# Sequence changes in a minibinder against a DUF4313 domain-containing protein

## Sequences and site

The target is a bacterial DUF4313 domain-containing protein; the sequence used may be only one domain of it. The binder is a 94-residue minibinder.

Target sequence: MIPTWIIHFIPCGQVSYHTHGLNAYGSLELELNLPLEPNQGSVFINLIANEIAEKGKRYRSGDREDDVFNLPVYLYETTPIQPSGSNDRVLRILFCDPAGRYPWEPECEGMYSRQLNVLEKKEMATLLHTRKNGDFHSGPN

Starting binder sequence: MIFTSDFLKGIKLEVKEDEDTVYIKLEDEEDDGKTIEILVYKNKEDEDEYEVIIKGNDDDGDSLRIYKFIEDGSVIIRFEKDDGQAFEIEIPLN

This is the structural model for those sequences.
Amino acid sequence: MIPTWIIHFIPCGQVSYHTHGLNAYGSLELELNLPLEPNQGSVFINLIANEIAEKGKRYRSGDREDDVFNLPVYLYETTPIQPSGSNDRVLRILFCDPAGRYPWEPECEGMYSRQLNVLEKKEMATLLHTRKNGDFHSGPN
Amino acid sequence: MIFTSDFLKGIKLEVKEDEDTVYIKLEDEEDDGKTIEILVYKNKEDEDEYEVIIKGNDDDGDSLRIYKFIEDGSVIIRFEKDDGQAFEIEIPLN
Repeated sequence: MIPTWIIHFIPCGQVSYHTHGLNAYGSLELELNLPLEPNQGSVFINLIANEIAEKGKRYRSGDREDDVFNLPVYLYETTPIQPSGSNDRVLRILFCDPAGRYPWEPECEGMYSRQLNVLEKKEMATLLHTRKNGDFHSGPN
Repeated sequence: MIFTSDFLKGIKLEVKEDEDTVYIKLEDEEDDGKTIEILVYKNKEDEDEYEVIIKGNDDDGDSLRIYKFIEDGSVIIRFEKDDGQAFEIEIPLN
């Protein structure tokens, strides 16, 4: 019997999706904060969940996933927008807007900008900047 | 093979929020007559004042169970299929 995760859908306030059960695969739970239609939101979050559960991928904060969606997404470790009793960290899946701008970039608009709050935008921008400058010479293999 | 969560496959889910209510509709994509409608009144005074009304037409669908409960200040509507797939809608009560 292989454990599964379930999807929690929060339709009110800031629309959100998160998983419950990915800890059985050694991962933080996922969070997706776009006002997608529920069927689409469930499919999108499951695409990353399947990379973790079926392919054994492990994401850390700031990682980019190029091969799952039409445009790259980023994974960002943060506090869930709807805290529950025992769950205080998530990997949030970050999408770009239609113009290709990510929520930490100043011109990202609307619902895509609201994927991160002001402090999270600064943190993510700093994290990626540090990786460019600190990891630029590390081309393994 | 790893069993993945795919609860909404074959189901159209609509959610509409008004000032005081959340309306939820599940409809079988291949059979428009198989619908479940859920109306949640968001609490105006406190947690004991929410109301969840479920109107279903899935009487041959022993494959879908619906539970209602409160967890951490939210109303939870949990759906379960016989194959173990589940899905939860979480409505914060403020």

Structures and outcomes alike are computed, not measured: each reported effect rests on how a structure prediction model rates the interface. Whether any of these designs binds in reality is unknown.

The site on the target has three parts. One is an exposed strand, I6 to I10, which runs into a loop at P11 and C12. Another is a helix that offers P38, N39, S42, N46, N50 and E54. The third is the loop before the strand, where W5 stands out.

In the starting design, the binder's last strand (A86 to I91) lies along the target strand. E88 forms backbone hydrogen bonds with target I7 and F9, and E90 forms one with F9. The binder's first strand (I11 to E17) covers target P38, F9, P11 and C12, while its N-terminal loop (I2 to L8) reaches W5 and the helix. Each round below changes the best design so far.

## Round 1: L13R and E88L

L13 sits in the binder's first strand against target P38, and E88 sits in the last strand beside target I6 and H8. Bottom line on L13R with E88L: poorer predicted binding, so the starting design is kept.

In the old interface, the backbone of L13 hydrogen-bonds to target N39, and the side chain of E88 hydrogen-bonds to H8. R13 instead packs on F9 and forms a salt bridge with target E37, where its backbone bond also moves. L88 keeps the strand pairing and the packing but loses the hydrogen bond to H8. The pose shifts, and binder S5 loses its contacts with W5. The new salt bridge apparently does not repay these losses, though the two changes cannot be separated.

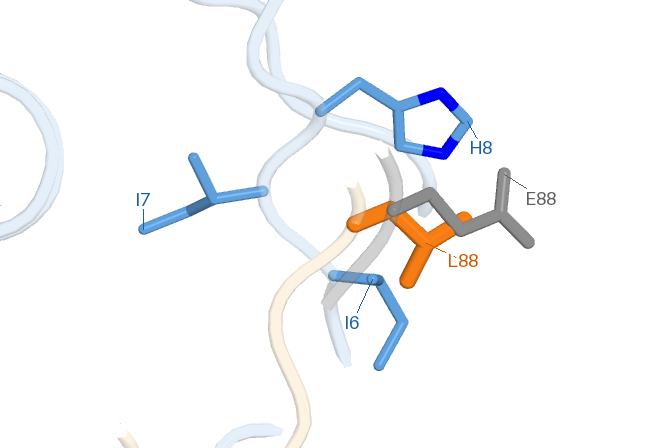
Close-up of E88L, with the old side chain in gray, the new one in orange, and target residues I6, I7 and H8 in blue. In every panel, a dashed line is a polar contact in that particular model; the text goes by what most predictions agree on, which may be fewer bonds.

## Round 2: L8A and S74G

L8 lies in the N-terminal loop, against target P38 and N39. S74, in the sixth strand, makes only slight contact with target Q82. The variant with L8A and S74G shows much poorer predicted binding, and the starting design stays in place.

L8 brings a large nonpolar side chain to the helix, and its backbone hydrogen-bonds to N39. With both changes made, the model no longer settles on a dependable arrangement, so there are no new contacts to read. Alanine offers far less nonpolar surface, which may matter more than the loss of a marginal serine, but the pair was tried only together.

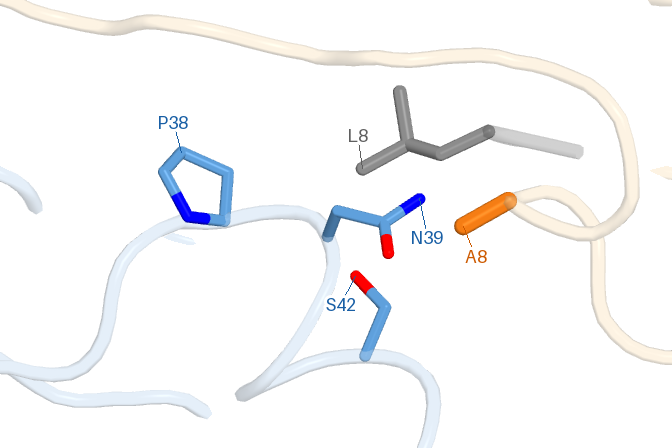
Close-up of L8A near target residues P38, N39 and S42.

## Round 3: D59E and E90Y

D59 is in a loop with no steady contact to the target. E90 is in the last strand, where it pairs with the backbone of target F9 and packs on I10. Relative to the best design so far, D59E with E90Y makes the predicted interaction with the target stronger, and the pair is carried forward.

Y90 keeps the backbone pairing with F9, but its side chain now packs on H8 instead of I10. An aromatic ring can stack well against a histidine, a plausible source of the gain. E59 still makes no steady contact, yet its share in the result is not isolated.

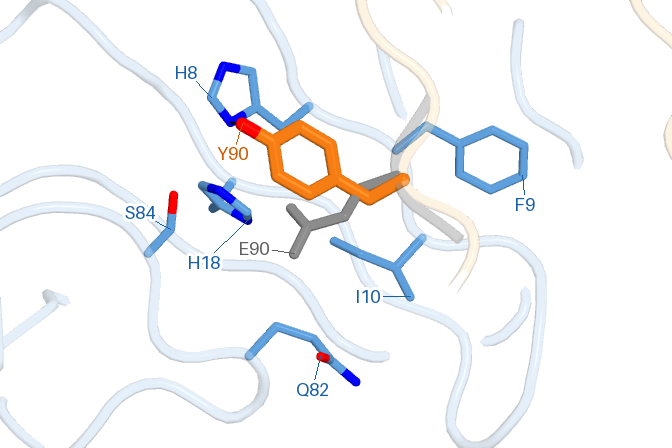
Close-up of E90Y, with target residues H8, F9 and I10 among those drawn.

## Round 4: L13I

This round returns to position 13, in the first strand over target P38, and makes one change. If you make L13I in this binder, predicted binding to the target goes down, so leucine stays.

I13 still packs on P38, and its backbone still hydrogen-bonds to N39. Elsewhere, binder I89 even gains packing on target F9. The two side chains are equally nonpolar and similar in size, and the listed contacts do not explain the loss.

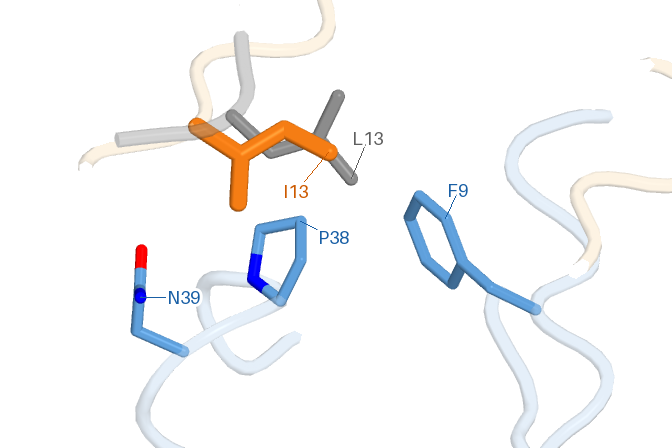
Close-up of L13I, with target residues F9, P38 and N39.

## Round 5: L13M and P92Q

Position 13 changes again, this time together with P92, a loop residue just after the last strand that lightly touches target I10 and Q82. Upon L13M and P92Q, the complex with the target is predicted to form more readily, and both changes are carried forward.

M13 keeps the same contacts as leucine: packing on P38 and a backbone hydrogen bond to N39. Q92 shifts its light touch to C12. Binder T4 now packs on W5, and I89 packs on F9. That last contact also appeared with L13I, which fared worse, so it cannot account for the gain alone. Methionine is long and flexible and suits a nonpolar surface like P38, but credit remains shared with Q92.

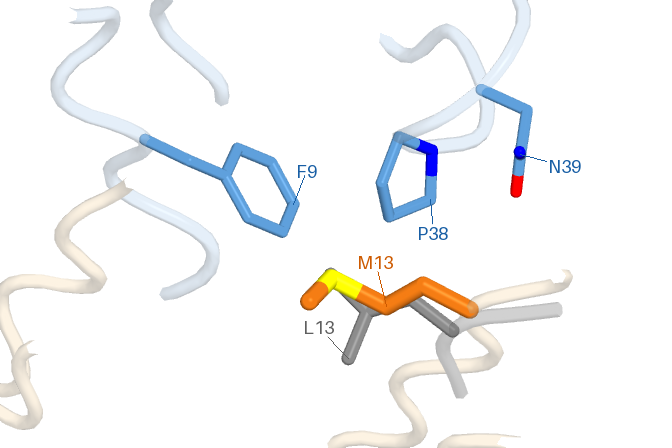
Close-up of L13M, with target residues F9, P38 and N39.

## Round 6: F87M

F87 sits in the last strand, its ring against target I7 and F9. Bottom line on F87M: predicted binding is about the same, and the best design so far keeps phenylalanine.

M87 packs on the same two residues. Methionine is also large and nonpolar, which probably lets it cover this greasy patch about as well without an aromatic ring.

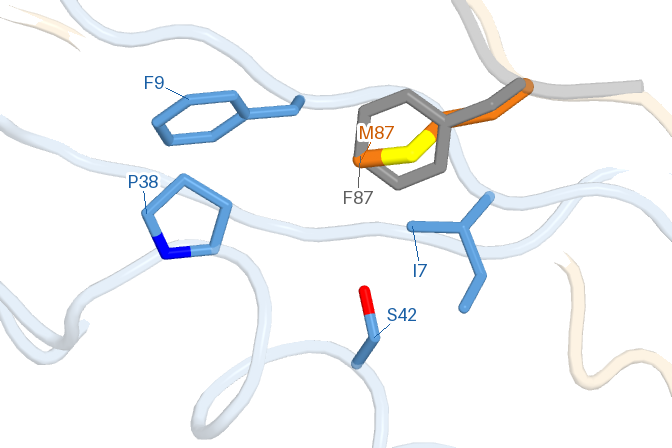
Close-up of F87M, with target residues I7, F9, P38 and S42.

## Round 7: F87N and E88L

Two neighbors in the last strand change together: F87, over target I7 and F9, and E88, beside I6 and H8. The variant with F87N and E88L shows much poorer predicted binding and is not kept.

The model gives no dependable placement for the altered interface. Asparagine is smaller and polar, a poor match for the nonpolar surface of I7 and F9. Leucine at 88 also removes a negative charge near H8, and it was part of the weaker pair in round 1. Either change, or both, could be responsible.

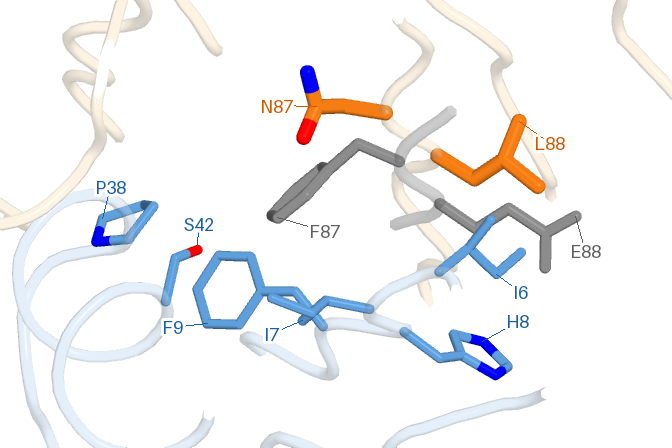
Close-up of F87N and E88L, with the variant laid onto the earlier design's pose near target residues I6, I7, H8 and F9.

## Round 8: E17K and E88D

E17 is at the end of the first strand, packed on target C12, and E88 is again the neighbor of I6 and H8. Relative to the best design so far, E17K with E88D makes the predicted interaction neither clearly stronger nor weaker, and neither change is adopted.

K17 packs on P11 as well as C12. D88 keeps its backbone bonds with I7 and F9 and its packing on H8, but loses I6, which binder A86 now covers. Aspartate is shorter than glutamate but has the same charge, which may be why position 88 tolerates it. A small gain at one position could also be hiding a small loss at the other.

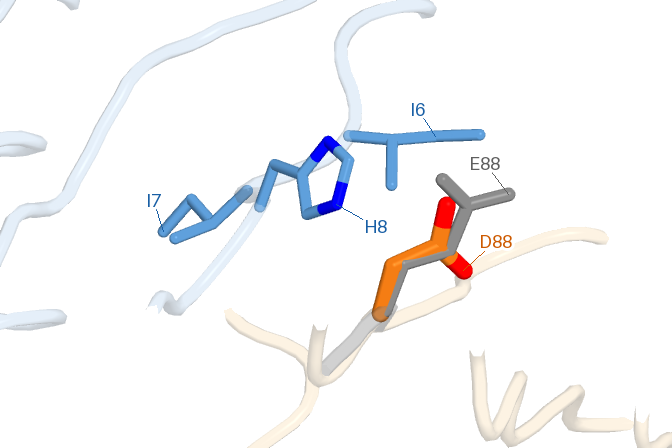
Close-up of E88D, with target residues I6, I7 and H8.

## Round 9: E88R

Here E88 changes alone, from an acidic side chain to a long basic one. If you make E88R in this binder, predicted binding to the target goes down sharply, so glutamate stays.

E88 packs on I6 and H8 while pairing with the backbone of I7 and F9. With arginine, the model finds no arrangement it can trust. Since this is a single change, the loss belongs to it. The reversed charge next to H8, which can itself carry a positive charge, is a likely reason.

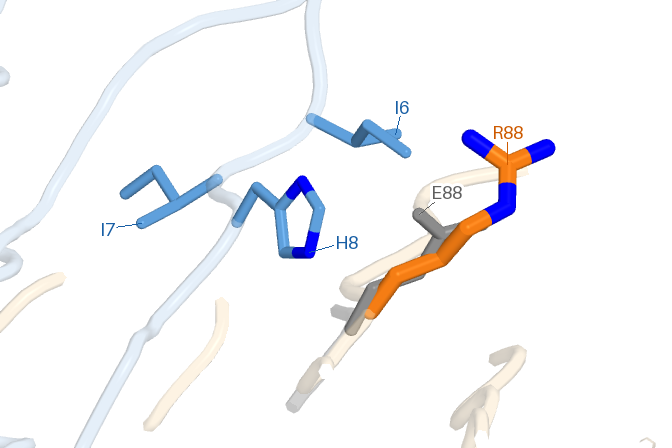
Close-up of E88R, with the variant laid onto the earlier design's pose near target residues I6, I7 and H8.

## Round 10: Y90E

Y90, which entered in round 3, packs on target H8 and pairs with the backbone of F9. This round restores the original glutamate, now alongside M13, E59 and Q92. Upon Y90E, the complex with the target is predicted to form more readily, and the change is carried forward.

E90 keeps the pairing with F9 and the packing on H8, and adds a side-chain hydrogen bond to H8. Binder I76 also reaches H8, and A86 packs on I6. The added hydrogen bond is a reasonable explanation. Why tyrosine came in with a gain earlier is less clear: D59E may have helped then, or the preference may depend on the later changes.

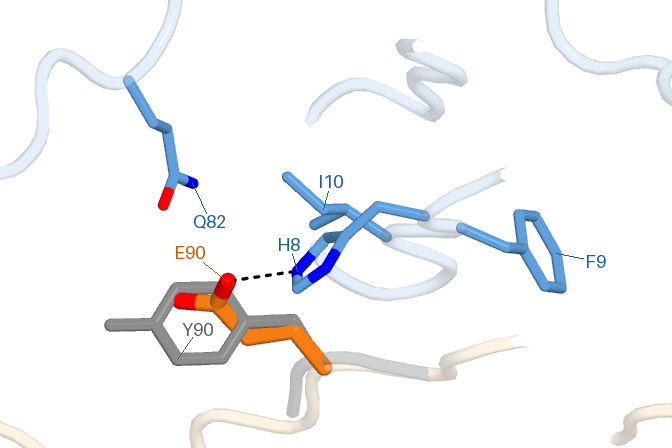
Close-up of Y90E, with target residues H8, F9, I10 and Q82.

## Round 11: V15W and E17F

Both positions lie in the first strand. V15 packs on target F9, P11 and P38, and E17 packs on C12. Bottom line on V15W with E17F: much poorer predicted binding, and the best design so far is unchanged.

W15 keeps all of valine's contacts and adds E37, while F17 still packs on C12. The losses lie elsewhere: T4 comes away from N50, and both I76 and E90 lose their packing on H8. Two bulky rings may push the binder out of its better fit, so more contact at the changed positions need not mean a better interface.

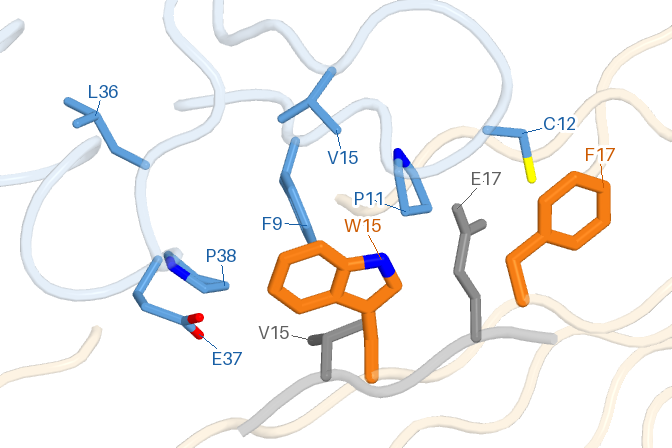
Close-up of V15W and E17F, with target residues F9, P11, C12, E37 and P38 among those drawn.

## Round 12: M13I and A86W

M13 packs on target P38, and A86, at the start of the last strand, packs on I6. The variant with M13I and A86W shows much poorer predicted binding and is set aside.

No dependable pose remains to compare. Isoleucine at 13 also lowered the prediction in round 4, when it replaced leucine. Tryptophan is far larger than alanine and may not fit beside I6, but this round does not separate the two effects.

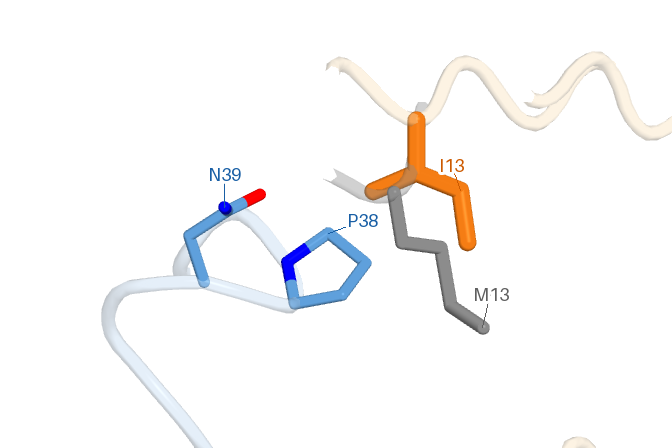
Close-up of M13I, with target residues P38 and N39.

## Round 13: I91S

I91, near the end of the last strand, lightly touches target P11 and C12. Relative to the best design so far, I91S makes the predicted interaction with the target weaker, and isoleucine stays.

S91 has no steady contact with the target. Serine is small and polar, so the likely cost is the loss of nonpolar cover at this edge, slight as that contact was.

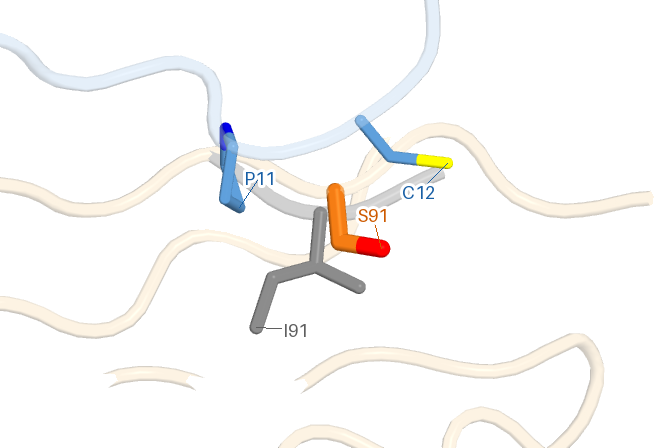
Close-up of I91S, with target residues P11 and C12.

## Round 14: V15I and E88K

V15 is the first-strand residue over target F9, P11 and P38. E88 pairs with the target strand, and its side chain again hydrogen-bonds to H8. If you make V15I and E88K in this binder, predicted binding to the target falls steeply, and neither change is kept.

The model loses its confident placement of the interface. Lysine puts a positive charge where arginine had already failed alone, so it is the likelier cause. The effect of the modest enlargement at 15 remains unknown.

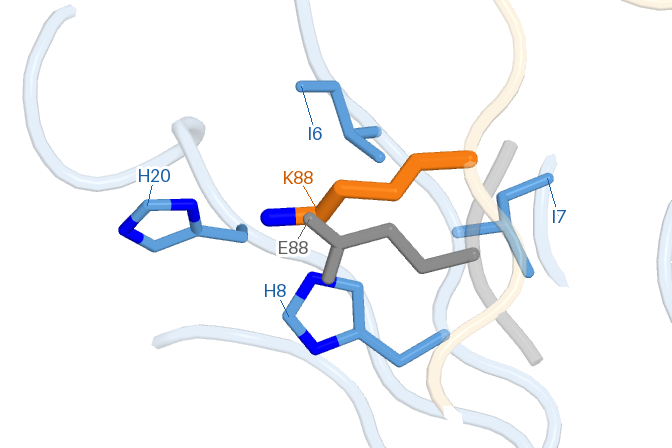
Close-up of E88K, with target residues I6, I7, H8 and H20.

## Round 15: F87L and Q92P

F87 covers target I7 and F9, and Q92 lightly touches C12. Q92P restores the proline of the starting design. Upon F87L and Q92P, the complex with the target is predicted to form far less readily, and the best design so far stands.

L87 keeps only a slight contact with I7 and none with F9. P92 packs on I10, as does E90, while I76 loses H8. Leucine is smaller than phenylalanine and seems to leave F9 uncovered, but the return of proline may contribute.

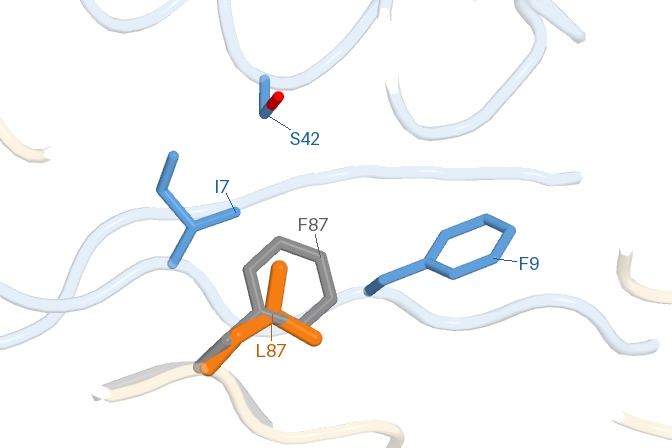
Close-up of F87L, with target residues I7, F9 and S42.

## Round 16: M13N

M13 changes alone, from a nonpolar side chain to a polar one. Bottom line on M13N: much poorer predicted binding, and methionine stays.

N13 still packs on P38, but the backbone hydrogen bond to N39 is gone. T4 loses N50, S5 loses its packing on W5, and V15 loses F9. New packing by L8 on S42 and by I24 on P11 does not make up for this. A polar side chain is probably a poor match for P38.

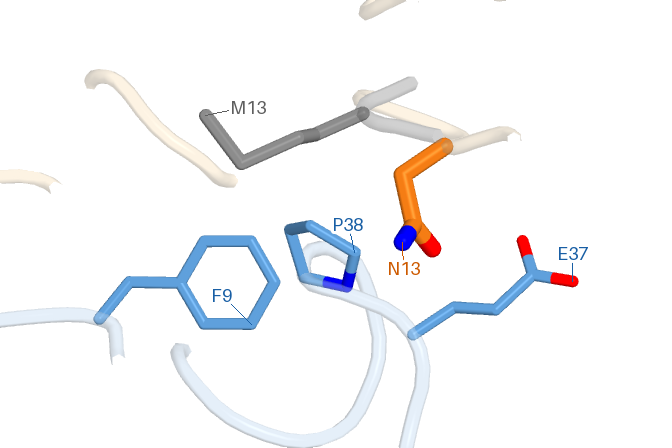
Close-up of M13N, with the old binder laid onto the new pose near target residues F9, E37 and P38.

## The final design

The best design overall is the one reached in round 10. It differs from the start by L13M, D59E and P92Q, with glutamate back at position 90, and its predicted binding is far better than that of the starting design.

Final binder sequence: MIFTSDFLKGIKMEVKEDEDTVYIKLEDEEDDGKTIEILVYKNKEDEDEYEVIIKGNDEDGDSLRIYKFIEDGSVIIRFEKDDGQAFEIEIQLN

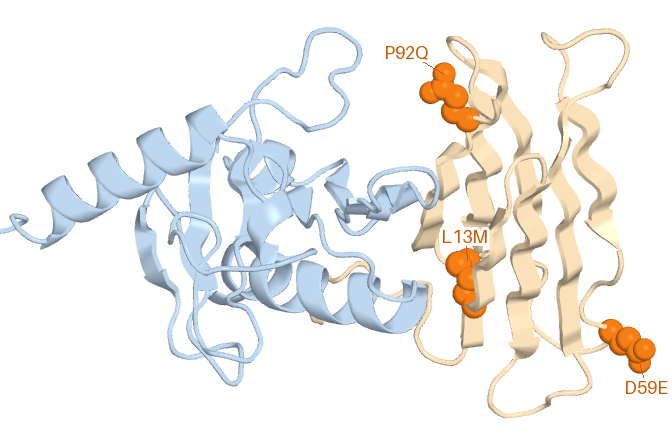
The whole final complex, with the target in pale blue, the binder in pale orange, and the side chains that differ from the start as orange spheres.

## What this target wants from a binder

The predictions favor a binder strand paired with target residues I7 and F9, carrying acidic side chains toward H8. At binder position 88, glutamate serves best; aspartate appears tolerable, arginine is strongly disfavored, and lysine and leucine appear only in weaker pairs. At 90, glutamate is favored in the final setting, though tyrosine arrived with an earlier gain.

Between these, position 87 needs a large nonpolar side chain over I7 and F9. Phenylalanine and methionine do about equally well, while leucine and asparagine appear in much weaker pairs. Position 91 favors isoleucine over serine.

On the first strand, position 13 faces P38 and is sensitive. Methionine is favored, although its gain came together with P92Q; asparagine is strongly disfavored, and isoleucine does worse than leucine. Valine at 15 fits between F9, P11 and P38, and larger replacements there have appeared only in failing pairs. In the N-terminal loop, L8 covers P38 and N39, while T4 and S5 hold W5 and the helix, contacts often lost in weaker variants.

The predictions therefore advise against positive charge near H8, polar side chains over the nonpolar patches, and added bulk that disturbs contacts elsewhere.